Side-chain substitutions in a minibinder against a Gordonia acyl carrier protein

A binder for this site on the acyl carrier protein from Gordonia has to cover a chemically mixed surface. Nonpolar side chains lie among acidic, basic and neutral polar ones, and burying the former risks stripping water from the latter without offering them a partner. Every structure and binding effect described here is calculated, and none is measured.

Target sequence: MEINKSDIRGILDKYGKLTVAAEEVSDDTDLFTVGLTSHATVNVMLGLEDLYDVEFPEEILKKSTFSSVNSLASALSTLVAAGV

Starting binder, 75 residues: PSNFTPEEVAEIIFMLSLLIGREIKRRPELSREELKAFSDRLVEEQASKMSDDTASAFREAMDGVFEILIDYLRQ

Predicted structure:
Amino acid sequence: MEINKSDIRGILDKYGKLTVAAEEVSDDTDLFTVGLTSHATVNVMLGLEDLYDVEFPEEILKKSTFSSVNSLASALSTLVAAGV
Amino acid sequence: PSNFTPEEVAEIIFMLSLLIGREIKRRPELSREELKAFSDRLVEEQASKMSDDTASAFREAMDGVFEILIDYLRQ
């Protein structure tokens, strides 16, 4: 099962409160520098959990996990592969 | 108990913010008081690993975090 970065960008547009459209953000841009706040990250996390039917485990609840489209895609790919 | 760097404390605050925020969103039936109790249990588990001064500052920071989260997520 593949992680679609377009779907991740959709969640970021919906919940991330970014200062630019998520389509304008490169895959490795630090999202916290373009308006992602820690409290908006809650809604981004929950939106991604619902989309992929996964739950982010405690050990990956850190800023680096949510810092870019690439880091989100990597974390989600791992969770989907593990069936969690 | 150990020496937590400011960076390690900040990571714990970020992690707890997400855990508490998830509970607030997942449990609309819980009262503010019940959610604060959940938050306090998580905070005390981490604070027990810290020096007294670090734990005191951490508790104060997390009280503020809880207020921001409950106001933001329960609109």
């Amino acid at each position: 099962m593949e992680i679609n970065k377009s779907d991740i960008r959709g969640i970021l547009d919906k919940y991330g409160k970014l200062t630019v459209a998520a389509e304008e953000v490169s895959d490795d841009t630090d999202l916290f520098t373009v308006g992602l706040t820690s409290h908006a990250t809650v809604n981004v996390m929950l939106g991604l959990e619902d989309l992929y039917d996964v739950e982010f485990p405690e050990e990956i609840l850190k800023k680096s996990t949510f810092s870019s489209v690439n880091s989100l895609a990597s974390a989600l790919s791992t969770l989907v592969a593990a069936g969690v | 108990p150990s020496n937590f760097t400011p960076e390690e404390v900040a990571e714990i605050i970020f992690m707890l913010s997400l855990l508490i925020g998830r509970e607030i969103k997942r449990r609309p039936e819980l009262s503010r008081e019940e959610l604060k109790a959940f938050s306090d249990r998580l905070v005390e588990e981490q604070a027990s690993k810290m020096s007294d001064d670090t734990a005191s500052a951490f508790r104060e920071a997390m009280d503020g975090v809880f207020e921001i989260l409950i106001d933001y997520l329960r609109q």

The starting design meets the target through helices 1 and 3. Each step alters the baseline, meaning the best design so far. Residues belong to the binder unless identified as the target's.

Step 1 is G21D+L73V. G21 in helix 1 only grazes target V42, against which L73 in helix 3 rests. Predicted binding is much weaker. D21 meets target V42 and hydrogen bonds to target H39, and K25 bonds to target N43, but V73 has no lasting contact, and F14 and L18 lose some nonpolar packing. The aspartate may crowd a close approach, though the shorter valine could also contribute.

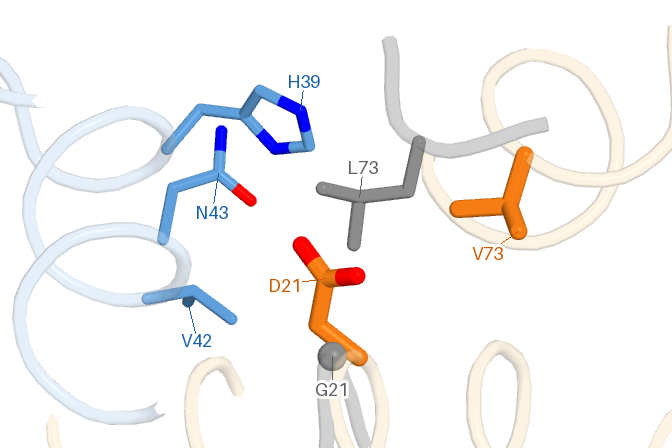
G21D+L73V near target H39, V42 and N43, with old side chains gray, new ones orange and target residues blue. These views use one predicted model apiece and draw its polar contacts as dashes; some don't hold up in repeat predictions, and the text doesn't count them.

Step 2 makes R22L in helix 1. The arginine lies against target M45, L46 and E55, forms a salt bridge with target E49 and hydrogen bonds to the backbone of target F56. Predicted affinity is lower. Leucine keeps only target M45 and L46, suggesting that nonpolar packing cannot replace the arginine's charged tip.

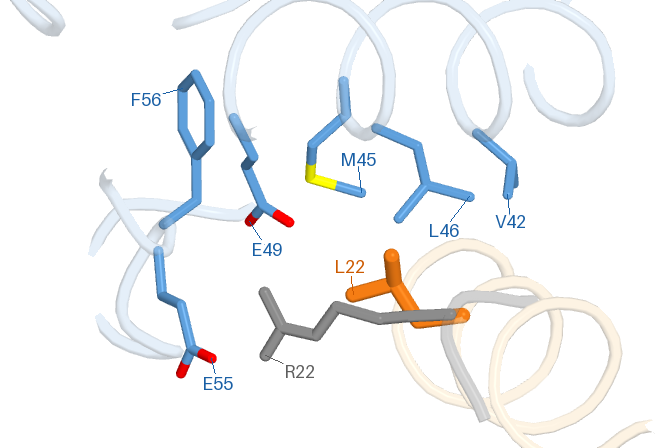
R22L beside target M45, L46, E49, E55 and F56.

Step 3 combines F14R+L19A+K25Y, all in helix 1. F14 nestles among target F32, S38, L61, K62, K63 and F66, L19 touches target E58 and L61, and K25 touches target L46. The variant is a far poorer predicted binder. No reliable bound arrangement emerges, so new contacts cannot be assigned. An arginine in a partly nonpolar site bordered by lysines is a plausible, unproven cause.

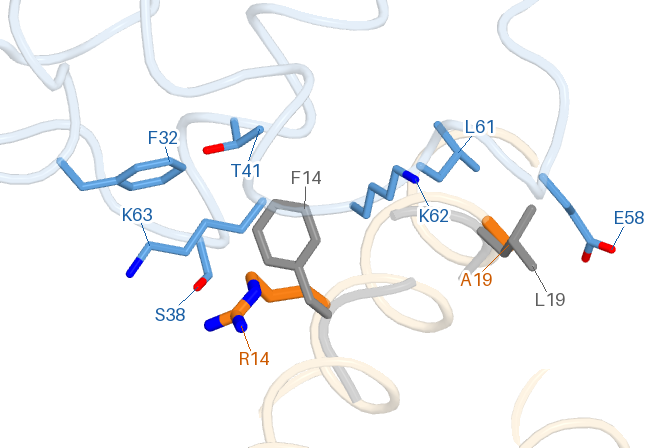
F14R and L19A with target F32, S38, E58, L61, K62 and K63.

Step 4 tries F14L, removing the ring that reaches target F32, L61 and F66. It underperforms in silico. Leucine touches target S38, T41, K62 and K63 but misses those deeper-lying nonpolar partners, so size and shape probably matter as well as hydrophobicity.

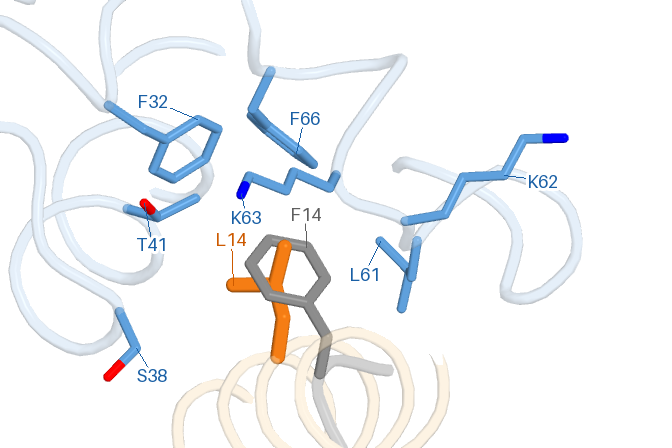
F14L amid target F32, S38, T41, L61, K62, K63 and F66.

In step 5, R22Y replaces the arginine that bridges to target E49 and bonds to the backbone of target F56. The design is predicted to bind much worse. Tyrosine, like leucine, retains only target M45 and L46. The lost polar contacts likely count again, and a rigid ring may fit less easily, although the contacts do not explain the larger penalty.

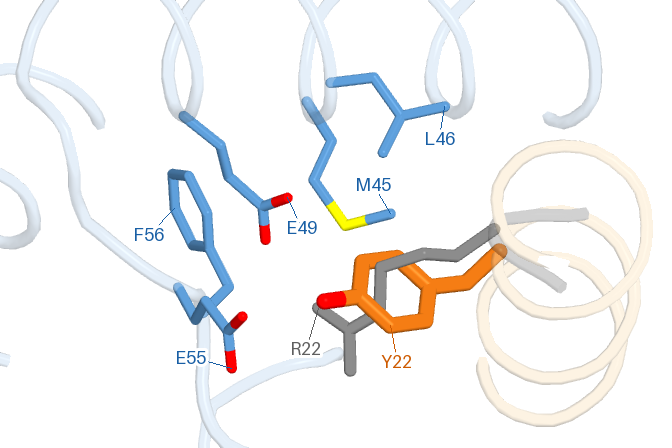
R22Y near target M45, L46, E49, E55 and F56.

Step 6 pairs L19K+L73S, changing the leucine on target E58 and L61 and the leucine on target V42. Predicted binding is essentially unchanged, and the baseline stands. K19 keeps both neighbors and adds a salt bridge to target E58, S73 makes no steady contact, and R26 trades target E55 for D50. Either both substitutions are tolerated or a gain offsets a loss.

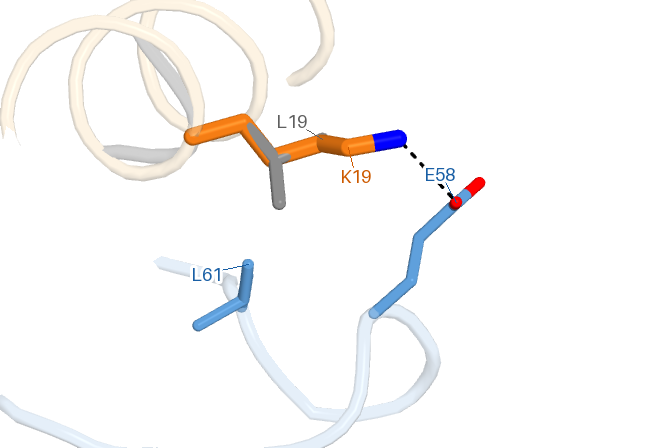
L19K next to target E58 and L61.

Step 7 is F14D, putting a carboxylate where the ring meets target F32, L61 and F66 and the lysines beside them. Predicted affinity is lower. Aspartate merely brushes target K63. Any attraction to the lysines apparently fails to repay the lost packing.

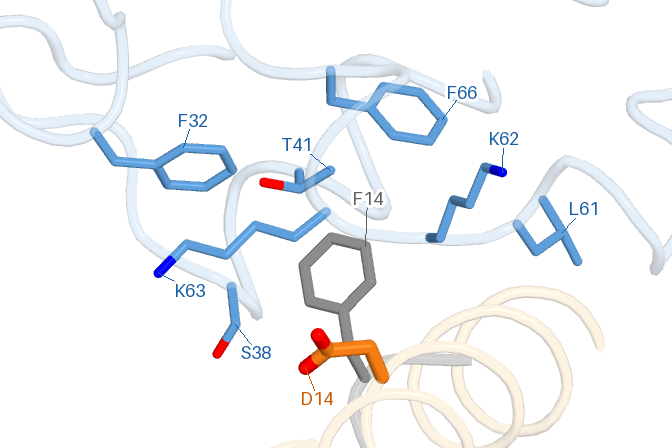
F14D with target F32, L61, K62, K63 and F66.

Step 8 introduces F4Y+L30K+I68E. F4 and L30 lie in loops with no steady target contact, while I68 in helix 3 leans on target H39. The variant outperforms in silico and becomes the baseline. E68 keeps that packing and adds a hydrogen bond to the histidine, while Y4 and K30 stay off the interface. R26 switches its salt bridge from target E55 to D50, and F14 loses target S38. The new hydrogen bond is an attractive explanation, but the glutamate's effect is not isolated.

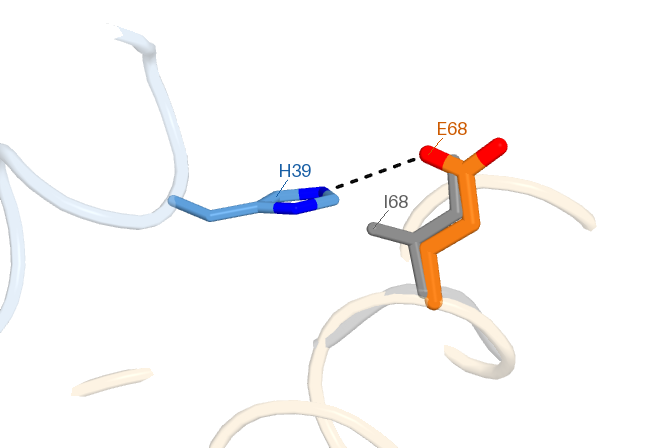
I68E beside target H39.

Step 9 makes L18S in helix 1, where leucine fits among target T41, V42, M45, L61 and F66. The result is a poorer predicted binder. Serine reaches only target M45 and L61, probably leaving this largely nonpolar patch underfilled.

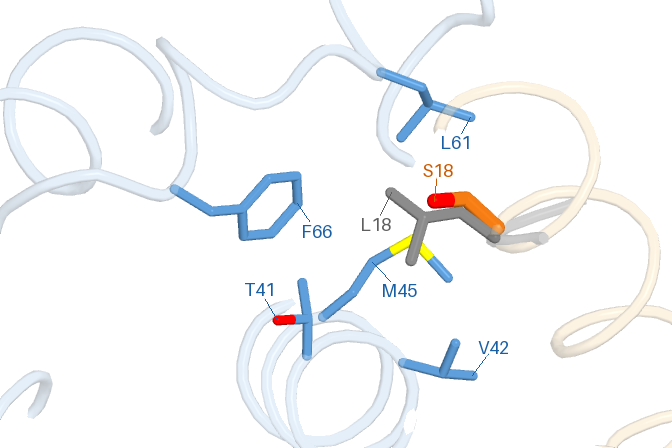
L18S among target T41, V42, M45, L61 and F66.

Step 10 joins F14E+R26M+Y72W. F14 occupies the site around target F32 and F66, R26 in helix 1 pairs with target E49 and D50, and Y72 in helix 3 covers target H39 and A40. Predicted binding is far weaker. E14 scarcely reaches target S38, M26 meets target L46 with no salt bridges, and W72 keeps only target H39. E68 also leaves that histidine, and E11 loses a hydrogen bond to the backbone of target K63. With so much disturbed, no single substitution can be blamed.

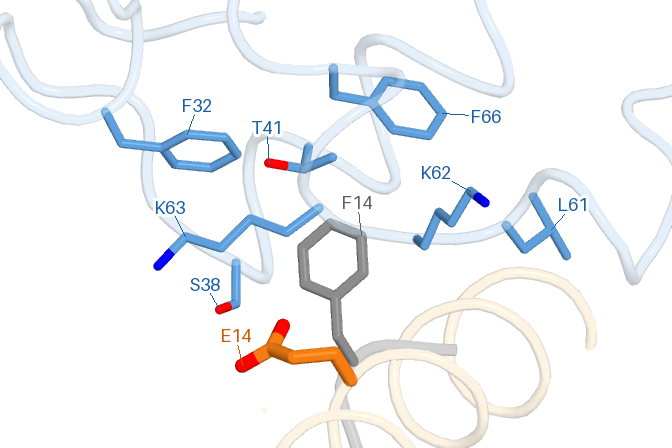
F14E near target F32, S38, L61, K62, K63 and F66.

Step 11 is R22V+E68D. In this baseline R22 bridges to both target E49 and E55, and E68 hydrogen bonds to target H39. The pair is predicted to bind worse. V22 only skims target V42, M45 and L46, and D68 touches the histidine without bonding to it. Both side chains seem too short for the old interactions, and a new bond from K25 to target N43 does not compensate.

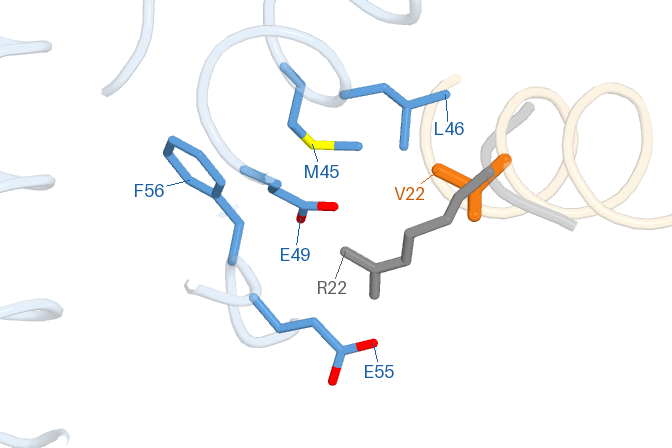
R22V with target M45, L46, E49, E55 and F56.

Step 12 applies E11F+E68L. E11 in helix 1 rests on target K63 and hydrogen bonds to its backbone, while E68 bonds to target H39. Predicted affinity is much lower. F11 lies against target K62 instead, L68 hardly meets the histidine, and F14 regains target S38 but loses L61. Neither replacement side chain can form the old hydrogen bond, which probably contributes, though their shares are unknown.

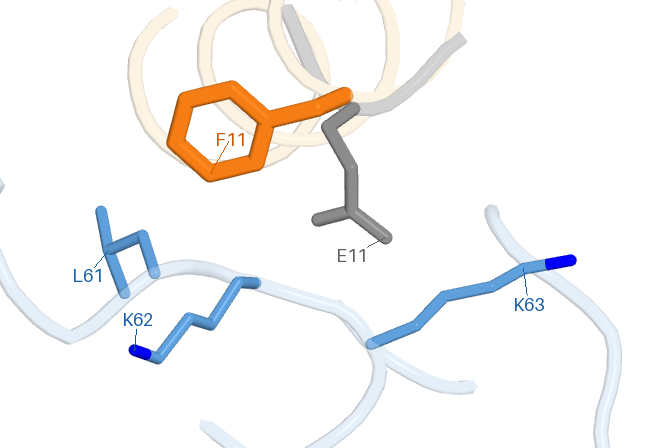
E11F near target L61, K62 and K63.

Step 13 combines G21V+R22N, altering the glycine close to target V42 and the arginine paired with target E49 and E55. The variant underperforms severely in silico. The model finds no dependable placement on the target. Added bulk at position 21 and lost reach and charge at position 22 are both plausible causes.

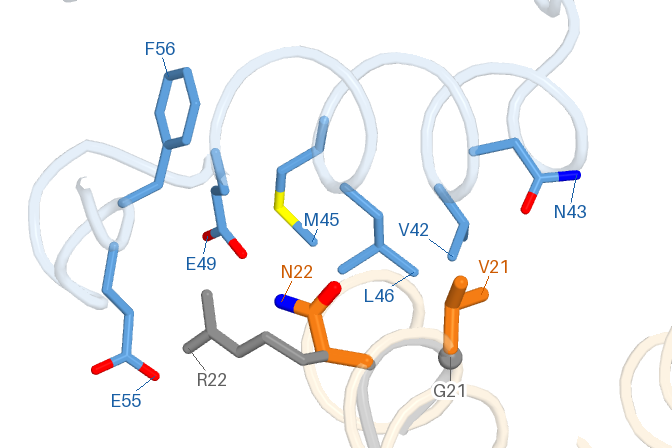
G21V+R22N laid onto the earlier design's pose, with target V42, N43, M45, L46, E49, E55 and F56.

In step 14, R26Y replaces the arginine that bridges to target E49 and D50. Predicted binding is much weaker. Tyrosine hydrogen bonds to target E49, while Y72 leaves target A40 and bonds to target N43. A neutral hydroxyl appears to be a poor substitute for a positive charge beside neighboring carboxylates.

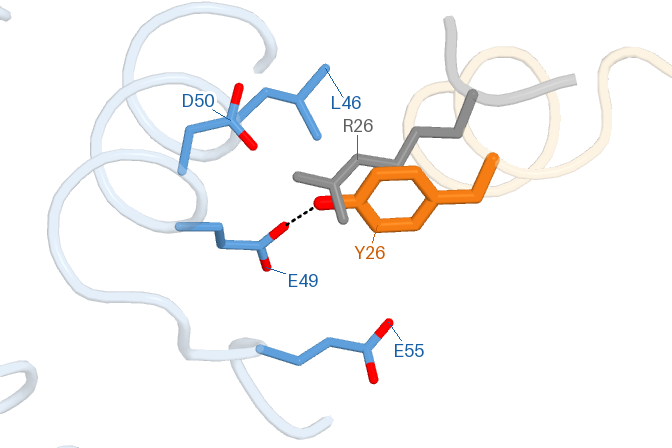
R26Y beside target L46, E49, D50 and E55.

Step 15 makes S17T in helix 1, where serine has only a glancing contact with target V42. This is a better predicted binder, and it is carried forward. Threonine settles against target S38, F14 regains that same residue, and Y72 reaches target K17. The added methyl group probably fills a small gap while the hydroxyl is preserved.

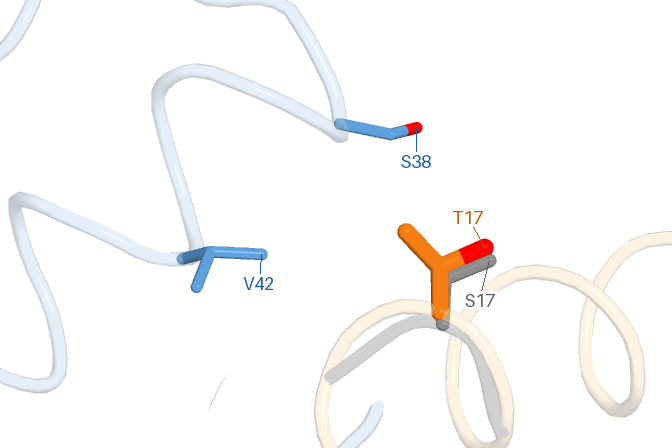
S17T near target S38 and V42.

Step 16 is T17Q+L19F+E68A. T17 touches target S38, L19 touches target E58 and L61, and E68 bonds to target H39. The design is predicted to bind far worse. Q17 adds a hydrogen bond to the backbone of target S38 and F19 keeps the leucine's partners, but A68 nearly loses the histidine. Packing also lapses between E11 and target K63, F14 and target L61, and R26 and target L46. The larger side chains may shift helix 1, adding to the loss at position 68.

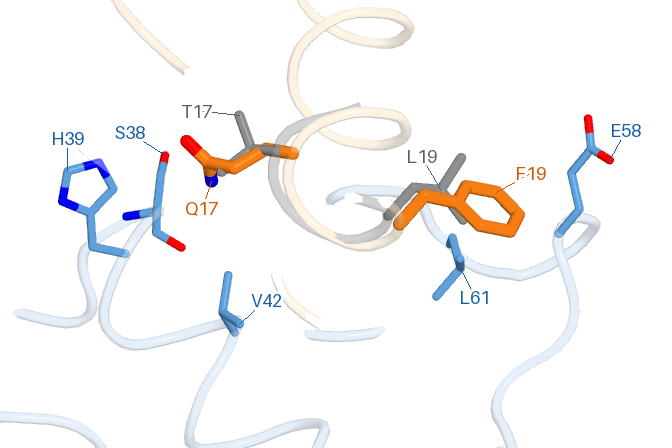
T17Q and L19F with target S38, H39, V42, E58 and L61.

Step 17 pairs S2I+K25M. S2 sits in a loop without steady target contact, and K25 lies on target L46. Predicted affinity is higher, making this the baseline. I2 stays off the interface, M25 keeps target L46, and Y72 lets go of target K17. Uncharged methionine may suit a leucine neighbor better than lysine does, but no new contact explains the gain, and I2 could contribute.

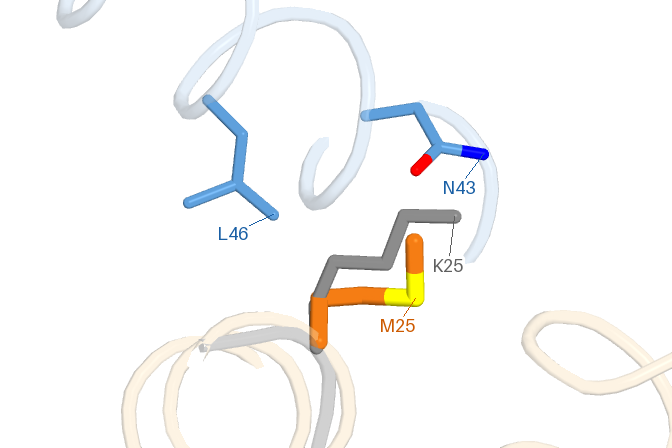
K25M near target N43 and L46.

Step 18 introduces Q46A+S51L+D53A, in helix 2, a loop and helix 3 respectively, where none of the old residues steadily touches the target. Predicted binding is about the same, and the baseline is retained. The replacements also make no lasting contact, which likely explains the indifference.

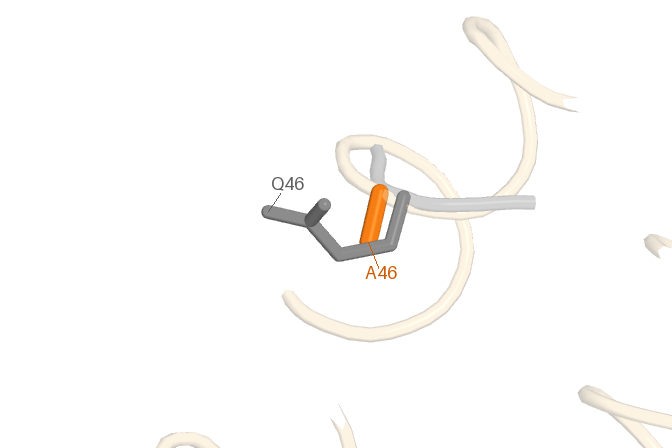
Q46A, with no target residue close enough to draw.

Step 19 makes I70M, at a helix 3 position that has no steady target partner. Predicted affinity scarcely moves, so the substitution is not kept. Methionine likewise stays clear of the target, and this nonpolar exchange seems to be tolerated.

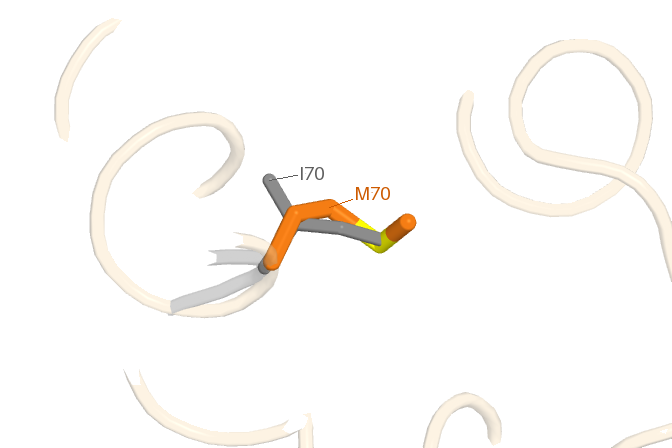
I70M, with no target residue near enough to show.

The best design overall is the one from step 17, carrying S2I+F4Y+S17T+K25M+L30K+I68E. It is a far better predicted binder than the starting design, and its interface is modelled with confidence.

Final binder: PINYTPEEVAEIIFMLTLLIGREIMRRPEKSREELKAFSDRLVEEQASKMSDDTASAFREAMDGVFEELIDYLRQ

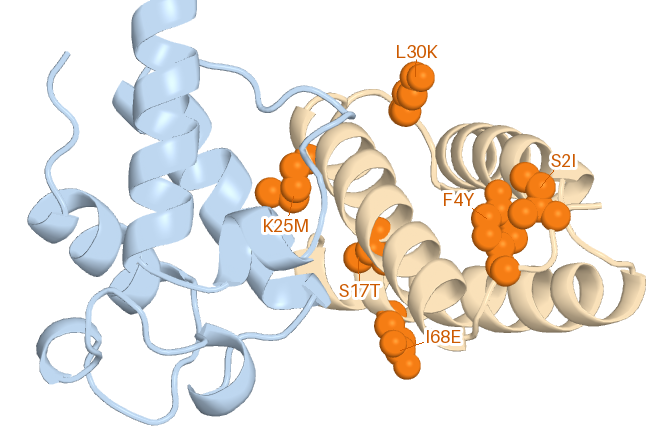
The final complex, with the target pale blue, the binder pale orange and side chains that differ from the start as orange spheres.

The predictions favor a helix 1 that combines close nonpolar packing with long basic side chains. Position 14 prefers phenylalanine against target F32, L61 and F66, and position 18 a leucine-sized hydrophobe among target V42, M45, L61 and F66. Arginine is favored at position 22, where it spans target M45 and L46 to reach target E49, E55 and the F56 backbone, and at position 26, facing target E49 and D50. Threonine at position 17 fits against target S38.

Less certain, because the evidence comes from combined substitutions, are glutamate at position 11 for the backbone of target K63, glutamate at position 68 for target H39, methionine at position 25 on target L46, and glycine at position 21. L69 and Y72 complete the cover of target H39, while positions 19 and 73 appear more permissive.

The predictions argue against smaller or charged residues at position 14, a small polar residue at position 18, and neutral replacements for either arginine. An added hydrogen bond is not expected to rescue a design that gives up packing or salt bridges elsewhere.